Fitting a 63-residue minibinder to a restriction endonuclease subunit R

The target is restriction endonuclease subunit R from Bacteroidota, possibly one domain of the full protein: MAWPEFSDLTVNNSLWYRSIWPWICIFTAVQELNFPPYVFTVEKQEQKKVIFDPVRKKFIPLTPEEWVRQHCIAHLFHQYRWPLGRIAVERAIWPYGLHKRFDIVAFGADSKPKILIECKAPEQKITQNVLLQAATYNSKLDSEWMWITNGMQHAWFQRIDGKNVIQGPPSHIE

The binder is a minibinder of 63 residues, and it started from this sequence: MAKKKDKKIRVTVTYKGKTQVADNVEIIPKADGGYKLLFTEDDGTLVQLSRSEIEYAEMEAVD

Predicted structure:
């Protein structure tokens, strides 16, 4: 007998969606992203969806871009084993007076930027101008990795010898 | 229009043992973390390369 493990058994939320359908209907109004099936804490507060941010330790309004941002945080934590204490989100982590804020910065053990992440809502295209702008900002921060994503498509770059090498997603980042 | 904001993406790509430099390249990210490069060569030839066809690629901002 074929088991139903093929489709969404690897998607943690999909199995629970089917077993608790009324709550899943509300939850599935959020677009499924191209990430491993991470688990999130989502609530409805005063007719608004909110999502728990484990970095900022509070509930944040759940917008399409926030959904992508939270998936990136989950990916840093689960895939790359990055401690939450070395992740900064939309905060005063602009040590060089930049006008634009990165959505997420993951810091190495030396307290220097290691991964810069720019998040877009899923329906927004990752334009060449977005890539150019990220590369320009990273020339000042010198982070080893740049990750630009709308949750459906992911662009990775690794800075090697001052050049932005186009990469696929790394398996490990130290 | 003024060129003061006219930075563009230049990609240096190596495929099939040959290295080319292309301007105005589209870097198209894919769902699986791969990418495609789409550009037009100087002779007007449209080139589309998938990640599996690319040995090395780098991008830079140029004036």
């Amino acid at each position: 007998m074929a088991w139903p493990e093929f489709s969404d058994l690897t998607v943690n939320n999909s199995l629970w969606y089917r077993s608790i359908w009324p709550w899943i209907c509300i939850f599935t109004a959020v677009q499924e992203l191209n990430f491993p099936p991470y688990v999130f804490t989502v609530e409805k507060q005063e007719q608004k969806k909110v999502i728990f941010d484990p970095v900022r330790k509070k509930f944040i309004p759940l917008t399409p871009e926030e959904w992508v941002r939270q998936h990136c945080i989950a990916h840093l934590f689960h895939q790359y084993r990055w401690p939450l204490g070395r992740i900064a989100v939309e905060r005063a982590i602009w040590p060089y007076g930049l006008h634009k804020r990165f959505d997420i910065v993951a810091f190495g053990a030396d307290s220097k930027p290691k991964i810069l992440i720019e998040c877009k809502a899923p329906e927004q295209k990752i334009t060449q101008n977005v890539l150019l702008q990220a590369a320009t900002y990273n020339s000042k921060l010198d982070s080893e990795w740049m990750w630009i994503t709308n949750g459906m498509q992911h662009a990775w770059f690794q800075r090697i010898d001052g050049k932005n090498v186009i990469q696929g997603p790394p398996s490990h980042i130290e | 229009m003024a060129k003061k904001k006219d930075k563009k993406i230049r990609v240096t790509v190596t495929y099939k043992g040959k290295t080319q430099v292309a301007d105005n390249v589209e870097i198209i990210p894919k769902a699986d973390g791969g990418y495609k490069l789409l550009f037009t060569e100087d002779d007007g030839t449209l080139v589309q390369l998938s990640r599996s066809e690319i040995e090395y690629a780098e991008m830079e901002a140029v004036d």

The site on the target combines a helix, a sheet and some loops. The helix presents Q128, L131, L132, A135 and T136. Beside it, strands contribute M146, the stretch from Q153 to F157, and the stretch from K163 to I166. N34, I126, M152, Q167 and G168 sit in loops. It is a mostly greasy surface with polar groups around it.

The starting binder meets this surface mainly with its strands. On strand 6, A57 and M59 form backbone-to-backbone hydrogen bonds with the target's I166 and N164, while E58 forms a salt bridge with the target's K163. On strand 3, I27 lies against the target's L131 and I166, and its backbone hydrogen-bonds to Q128. I9, on strand 1, rests on the target's Q128 and L132.

Everything said here about structure and binding comes from computation; none of it was measured in a laboratory. Each design below changes the working design, meaning the best one so far.

The first design carried I27L and K30Y, and it came out behind in the prediction, so neither substitution was kept. In the model, L27 still touched the target's I166 and gained F157, but it lost L131 and the backbone hydrogen bond to Q128. Residue 30, also on strand 3, made only slight contact with the target before and after. Leucine is as greasy as isoleucine but differently shaped, which may be why it fitted this spot less well.

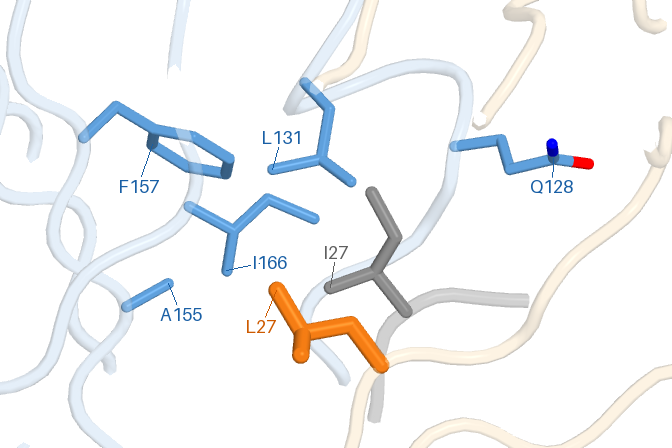
Close-up of I27L, with the old side chain in gray, the new one in orange, and the target's Q128, L131, A155, F157 and I166 in blue. Throughout, dashed lines are the polar contacts of just the one model drawn; the text goes by what most predictions agree on, which may be fewer bonds.

Next came G33N with A57E. This design fell far behind in the prediction, and the working design stood. A57 is the strand 6 residue that bonds backbone to backbone with the target's I166 and also rests against it. G33, on strand 4, only grazes the target near H154 and Q167. The model gave no trustworthy placement for the variant, so its contacts can't be read. A likely problem is size: glutamate is much bulkier than alanine, and here it would also bring charge toward a greasy isoleucine.

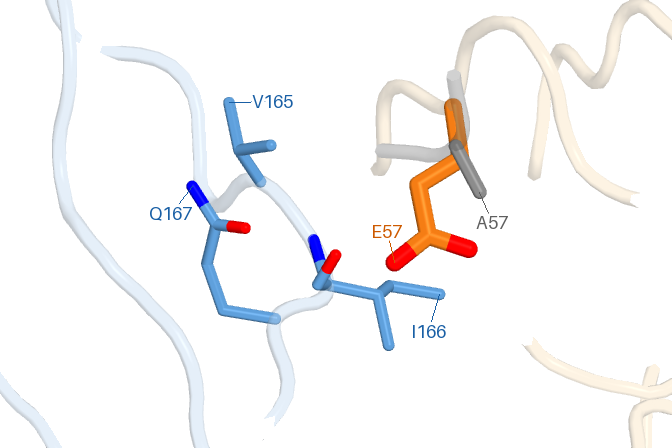
Close-up of A57E, laid onto the earlier design's pose, near the target's V165, I166 and Q167.

I27N and Y56V were then tried together, and the result was far behind in the prediction. Both were dropped. I27 sits against the target's L131 and I166, and Y56, on strand 6, covers the target's V165. The new pose was too uncertain to interpret. Asparagine is polar where isoleucine was greasy, a plausible reason for the loss, though the smaller valine at 56 may have contributed.

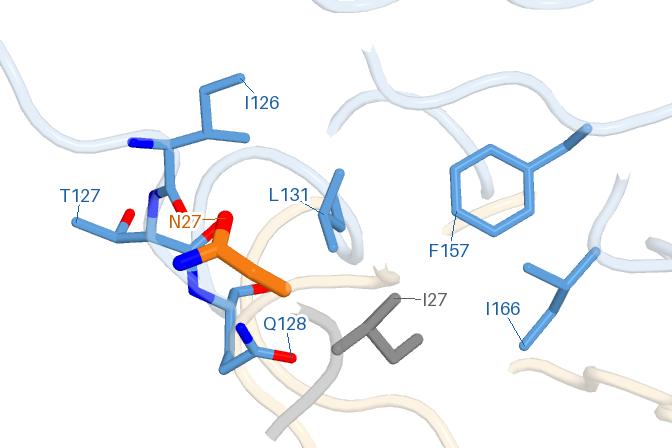
Close-up of I27N, laid onto the earlier design's pose, with the target's I126, T127, Q128, L131, F157 and I166.

The design with K8Q and E58N came out about level in the prediction, so the working design did not change. E58 had held the target's K163 through a salt bridge. N58, which has no charge, kept contact with K163 and added V165, while the binder's neighboring E60 took up a salt bridge to K163. That replacement may have balanced the loss. Residue 8, on strand 1, only brushed the target's L132 either way.

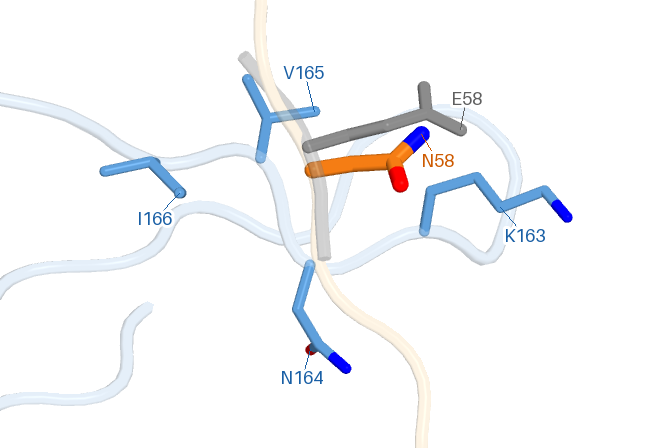
Close-up of E58N beside the target's K163, N164, V165 and I166.

V25H was paired with K30S, and the prediction put this design far behind; the working design was kept. Neither position does much at the interface: V25 lies in a loop and lightly touches the target's Q128, while K30 skims Q153 and H154. With no dependable pose for the variant, the contacts don't explain so large a drop, or say which substitution caused it.

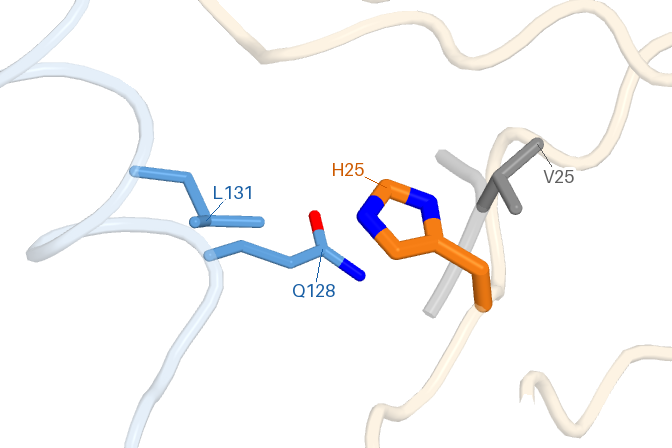
Close-up of V25H near the target's Q128 and L131.

Another design joined V25E to Y56L. It landed behind in the prediction, and neither substitution went forward. Y56 had covered the target's V165 with its broad aromatic ring, whereas V25 made only light contact with Q128. The variant's pose was not reliable enough to compare. Leucine is smaller than tyrosine, so it may cover V165 less well, but the new charge at 25 could equally be at fault.

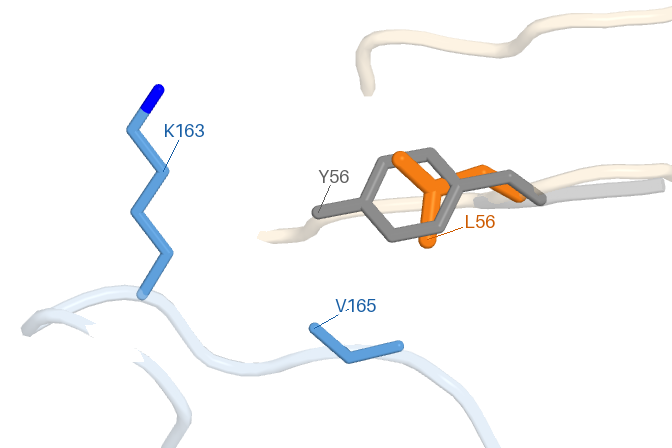
Close-up of Y56L beside the target's K163 and V165.

Y56H and A61H placed two histidines on strand 6, and the design came out behind in the prediction. The working design carried on unchanged. Y56 had rested on the target's V165, and A61 on L132. Again the model was unsure where the variant sat. Histidine is smaller and more polar than tyrosine, yet much larger than alanine, so either swap could have disturbed the fit.

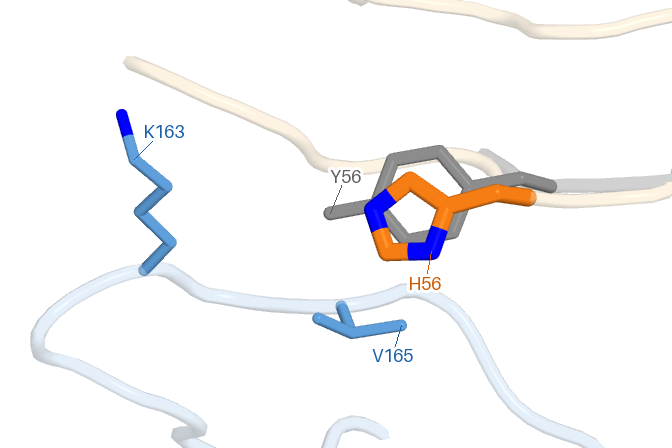
Close-up of Y56H beside the target's K163 and V165.

V11A and I27R were combined next, and the design dropped far behind in the prediction, leaving the working design in place. V11, on strand 1, has no steady contact with the target. I27 touches the target's L131 and I166. No confident placement emerged for the variant, but the likelier culprit is arginine, which is long and positively charged where a compact greasy side chain had been.

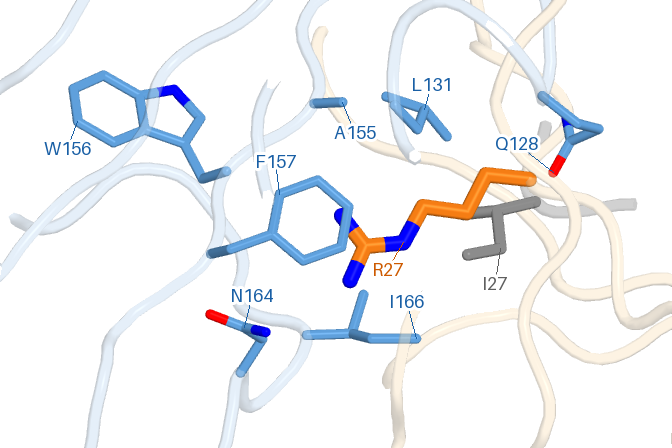
Close-up of I27R, laid onto the earlier design's pose, with the target's Q128, L131, A155, W156, F157, N164 and I166.

A57K and E58Q changed two neighbors on strand 6. The outcome was far behind in the prediction, and both were set aside. A57 had its backbone bonds and side-chain contact with the target's I166; E58 had its salt bridge with K163. The model could not place the variant with confidence. Lysine, like glutamate, is far larger than alanine and charged, which may suit the spot beside I166 poorly. The loss of charge at 58 can't be judged separately.

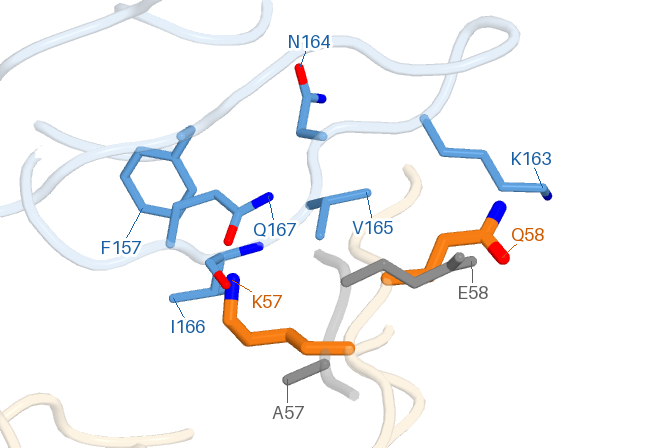
Close-up of E58Q and A57K, laid onto the earlier design's pose, with the target's F157, K163, N164, V165, I166 and Q167.

P29I went in alongside A61S, and this design too was behind in the prediction, so the working design remained. P29, on strand 3, had touched the target's I126 and A155, with a backbone hydrogen bond to Q153. A61 had rested on L132. The variant's pose was uncertain. Serine puts a polar group where alanine met a leucine, which may have cost something, but the share of each substitution is unknown.

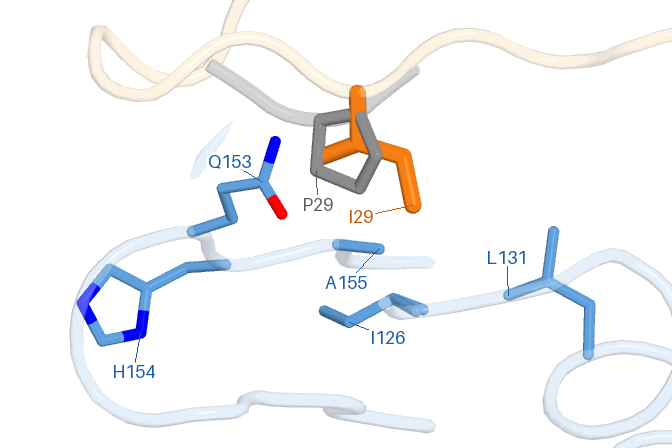
Close-up of P29I with the target's I126, L131, Q153, H154 and A155.

K7P and K8Y altered the start of strand 1 and the loop before it. This design came out ahead in the prediction, and both substitutions were carried forward. Their own contacts hardly moved: each residue lightly touched the target's L132 before and after. Elsewhere, the binder's E58 gained V165, and M59 gained A135 and N164. Replacing two positive charges with less polar side chains near a leucine may have helped, though the model doesn't show which one mattered.

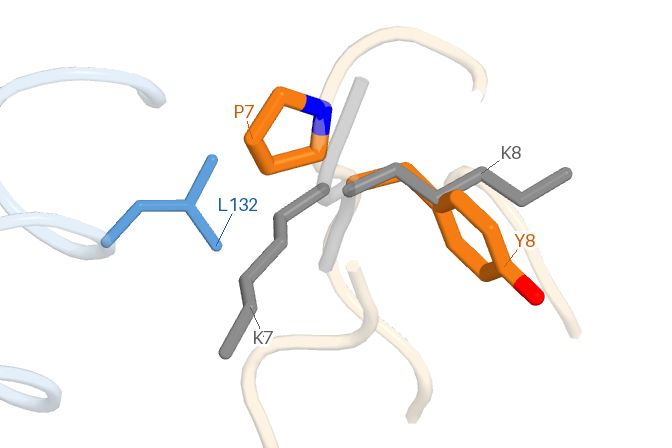
Close-up of K7P and K8Y beside the target's L132.

On that new base, I9L and E58S were introduced. The design was ahead in the prediction once more, and both joined the working design. L9 gave up the target's Q128 but gained L131 while keeping L132, so it now met two greasy residues. S58 let go of K163 and kept V165. The binder's Y35 also gained contact with A155 and side-chain hydrogen bonds to the backbone of W156 and Q167. The better greasy match at 9 is a reasonable explanation, but the pair was not separated.

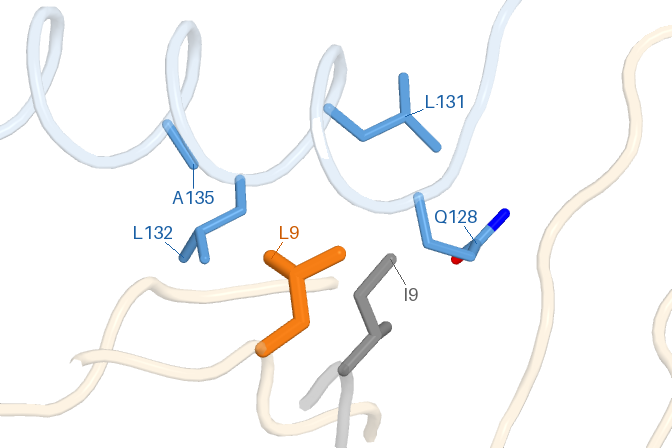
Close-up of I9L with the target's Q128, L131, L132 and A135.

K30R and A57P followed, and the prediction placed them far behind. Neither was adopted. K30 only grazes the target's Q153, while A57 is tied to I166 through its backbone. No pose could be trusted for the variant. Proline is bulkier than alanine and restricts the backbone, a probable handicap where backbone bonding matters.

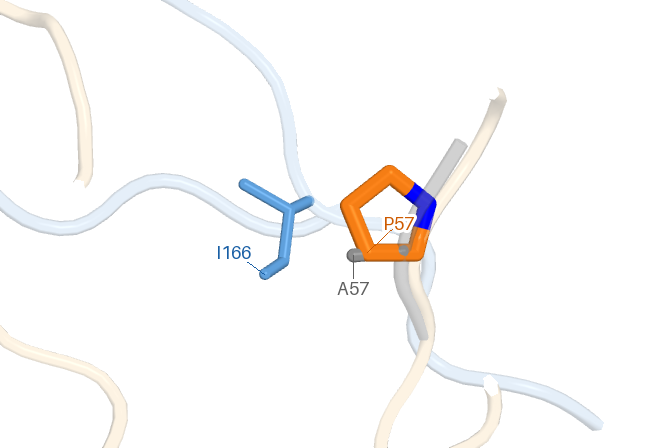
Close-up of A57P beside the target's I166.

V21I and A31P together came out roughly even in the prediction, and the working design was left alone. V21, on strand 2, has no steady contact with the target, and I21 had none either. In its loop, P31 kept the backbone hydrogen bond to the target's N34 and added contact with Q153. The binder's E60 also gained a salt bridge with K163. These extra contacts brought no clear predicted benefit.

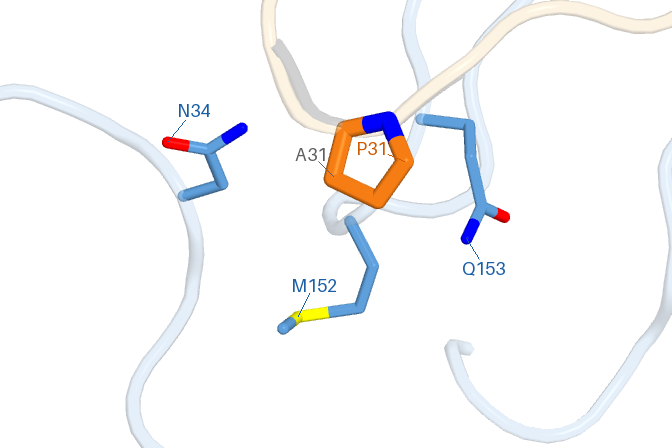
Close-up of A31P with the target's N34, M152 and Q153.

V25H returned with a different partner, I27F, and the design was far behind in the prediction. The working design held. On paper there were gains: H25 hydrogen-bonded to the target's Q128, and F27 reached A155 and F157 as well as L131 and I166. But residue 27 lost its backbone hydrogen bond to Q128, and the binder's Y35 lost A155 and its bond to W156. Phenylalanine is larger than isoleucine and may have crowded the site, shifting its neighbors.

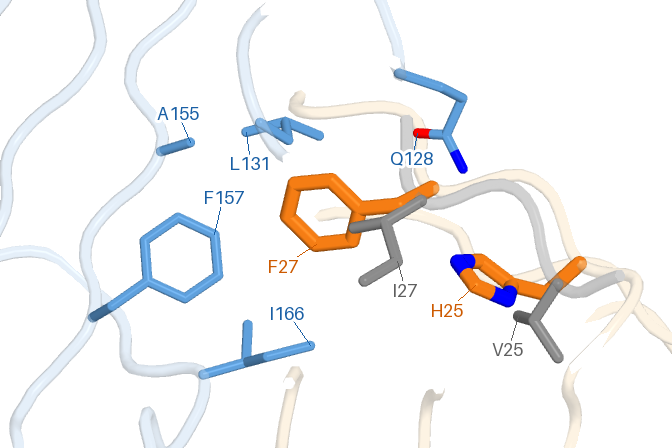
Close-up of I27F and V25H with the target's Q128, L131, A155, F157 and I166.

E26K and A57Q made up another design, one that ended far behind in the prediction and was not taken up. Locally little changed: K26 still lay on the target's Q128, and Q57 kept both its backbone bonds and its contact with I166. The visible loss was at the binder's Y35, which gave up A155 and its hydrogen bonds to W156 and Q167. Glutamine's extra bulk over alanine may have contributed, but the contacts don't settle it.

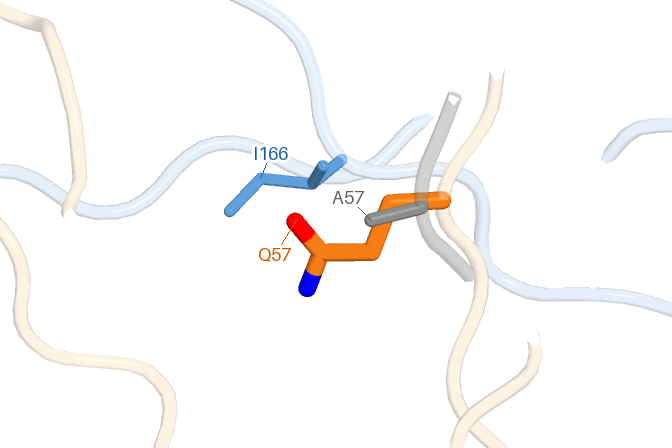
Close-up of A57Q beside the target's I166.

Y35F and L37D both fell on strand 4, and the design finished far behind in the prediction, so the working design was retained. Y35 had bonded through its side chain to the backbone of the target's W156 and Q167. Phenylalanine lacks the hydroxyl group, and F35 kept only I166. Meanwhile D37 lost the light touch that L37 had on I166. The missing hydroxyl probably hurt, but a new negative charge in a greasy spot may have too.

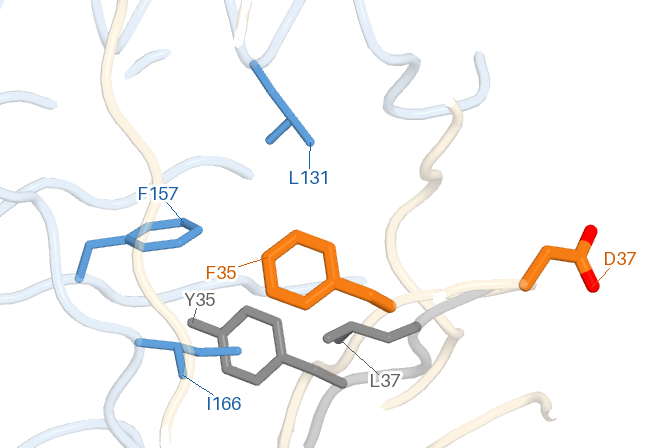
Close-up of Y35F and L37D, with the old binder laid onto the new pose, near the target's L131, F157 and I166.

L9V was combined with I27R, and this design was far behind in the prediction; both changes were discarded. L9 had met the target's L131 and L132, and I27 had met L131 and I166. The variant had no dependable pose. Arginine's charge and length at 27 again offer a likely reason, while valine, shorter than leucine, may simply reach less of the helix.

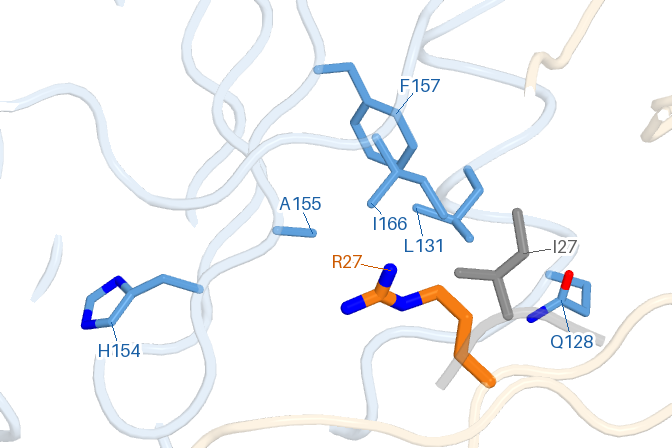
Close-up of I27R, laid onto the earlier design's pose, with the target's Q128, L131, H154, A155, F157 and I166.

M59F and A61S were also tried on strand 6, and the design came out far behind in the prediction, so the working design did not change. F59 kept its backbone bonds to the target's N164 and gained A135 and M146, but lost L131. S61 kept A135 and lost T136. Those modest shifts don't account for such a large drop. Phenylalanine's rigid ring may fit less easily than methionine's flexible chain, but that is only a guess.

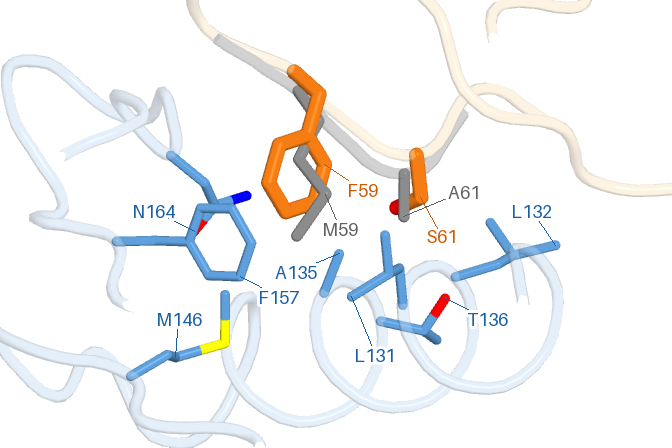
Close-up of M59F and A61S with the target's L131, L132, A135, T136, M146, F157 and N164.

The best design therefore carries K7P, K8Y, I9L and E58S, and it came out far ahead of the starting binder in the prediction: MAKKKDPYLRVTVTYKGKTQVADNVEIIPKADGGYKLLFTEDDGTLVQLSRSEIEYASMEAVD

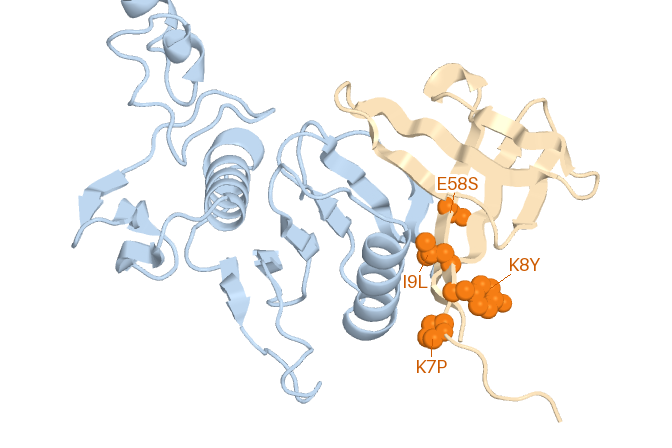
The whole final complex, with the target in pale blue, the binder in pale orange, and the side chains that differ from the start as orange spheres.

What does this target want from a binder? The predictions favor a greasy core with a well-kept backbone edge. At 27, they favor isoleucine against the target's L131 and I166: leucine came out behind, and asparagine, phenylalanine and arginine far behind, though always with a partner. At 9, leucine suits L131 and L132 in the model, while valine was seen only beside the damaging company of I27R.

At 57, the predictions favor a small, nonpolar alanine beside the target's I166. Glutamate, lysine, proline and glutamine all appeared in designs that fell far behind. Nearby, methionine at 59 and alanine at 61 are the safer choices, since no pair that changed them did well.

Tyrosine seems to earn its place twice. At 56 it covers the target's V165, and valine, leucine and histidine all appeared in losing pairs. At 35 its hydroxyl reaches the backbone of W156 and Q167, though the one test of losing it also brought in an aspartate at 37.

Other positions look more forgiving. The salt bridge from 58 to the target's K163 appears dispensable, since asparagine held level and serine was part of a winning pair. Proline at 31 was tolerated, and proline at 7 with tyrosine at 8 is favored as a pair. Light contact is no promise of freedom, however: every design that changed 25 or 30 fell behind. Above all, the predictions advise against charge or extra bulk at 27 and 57, and against judging a design by its number of contacts alone.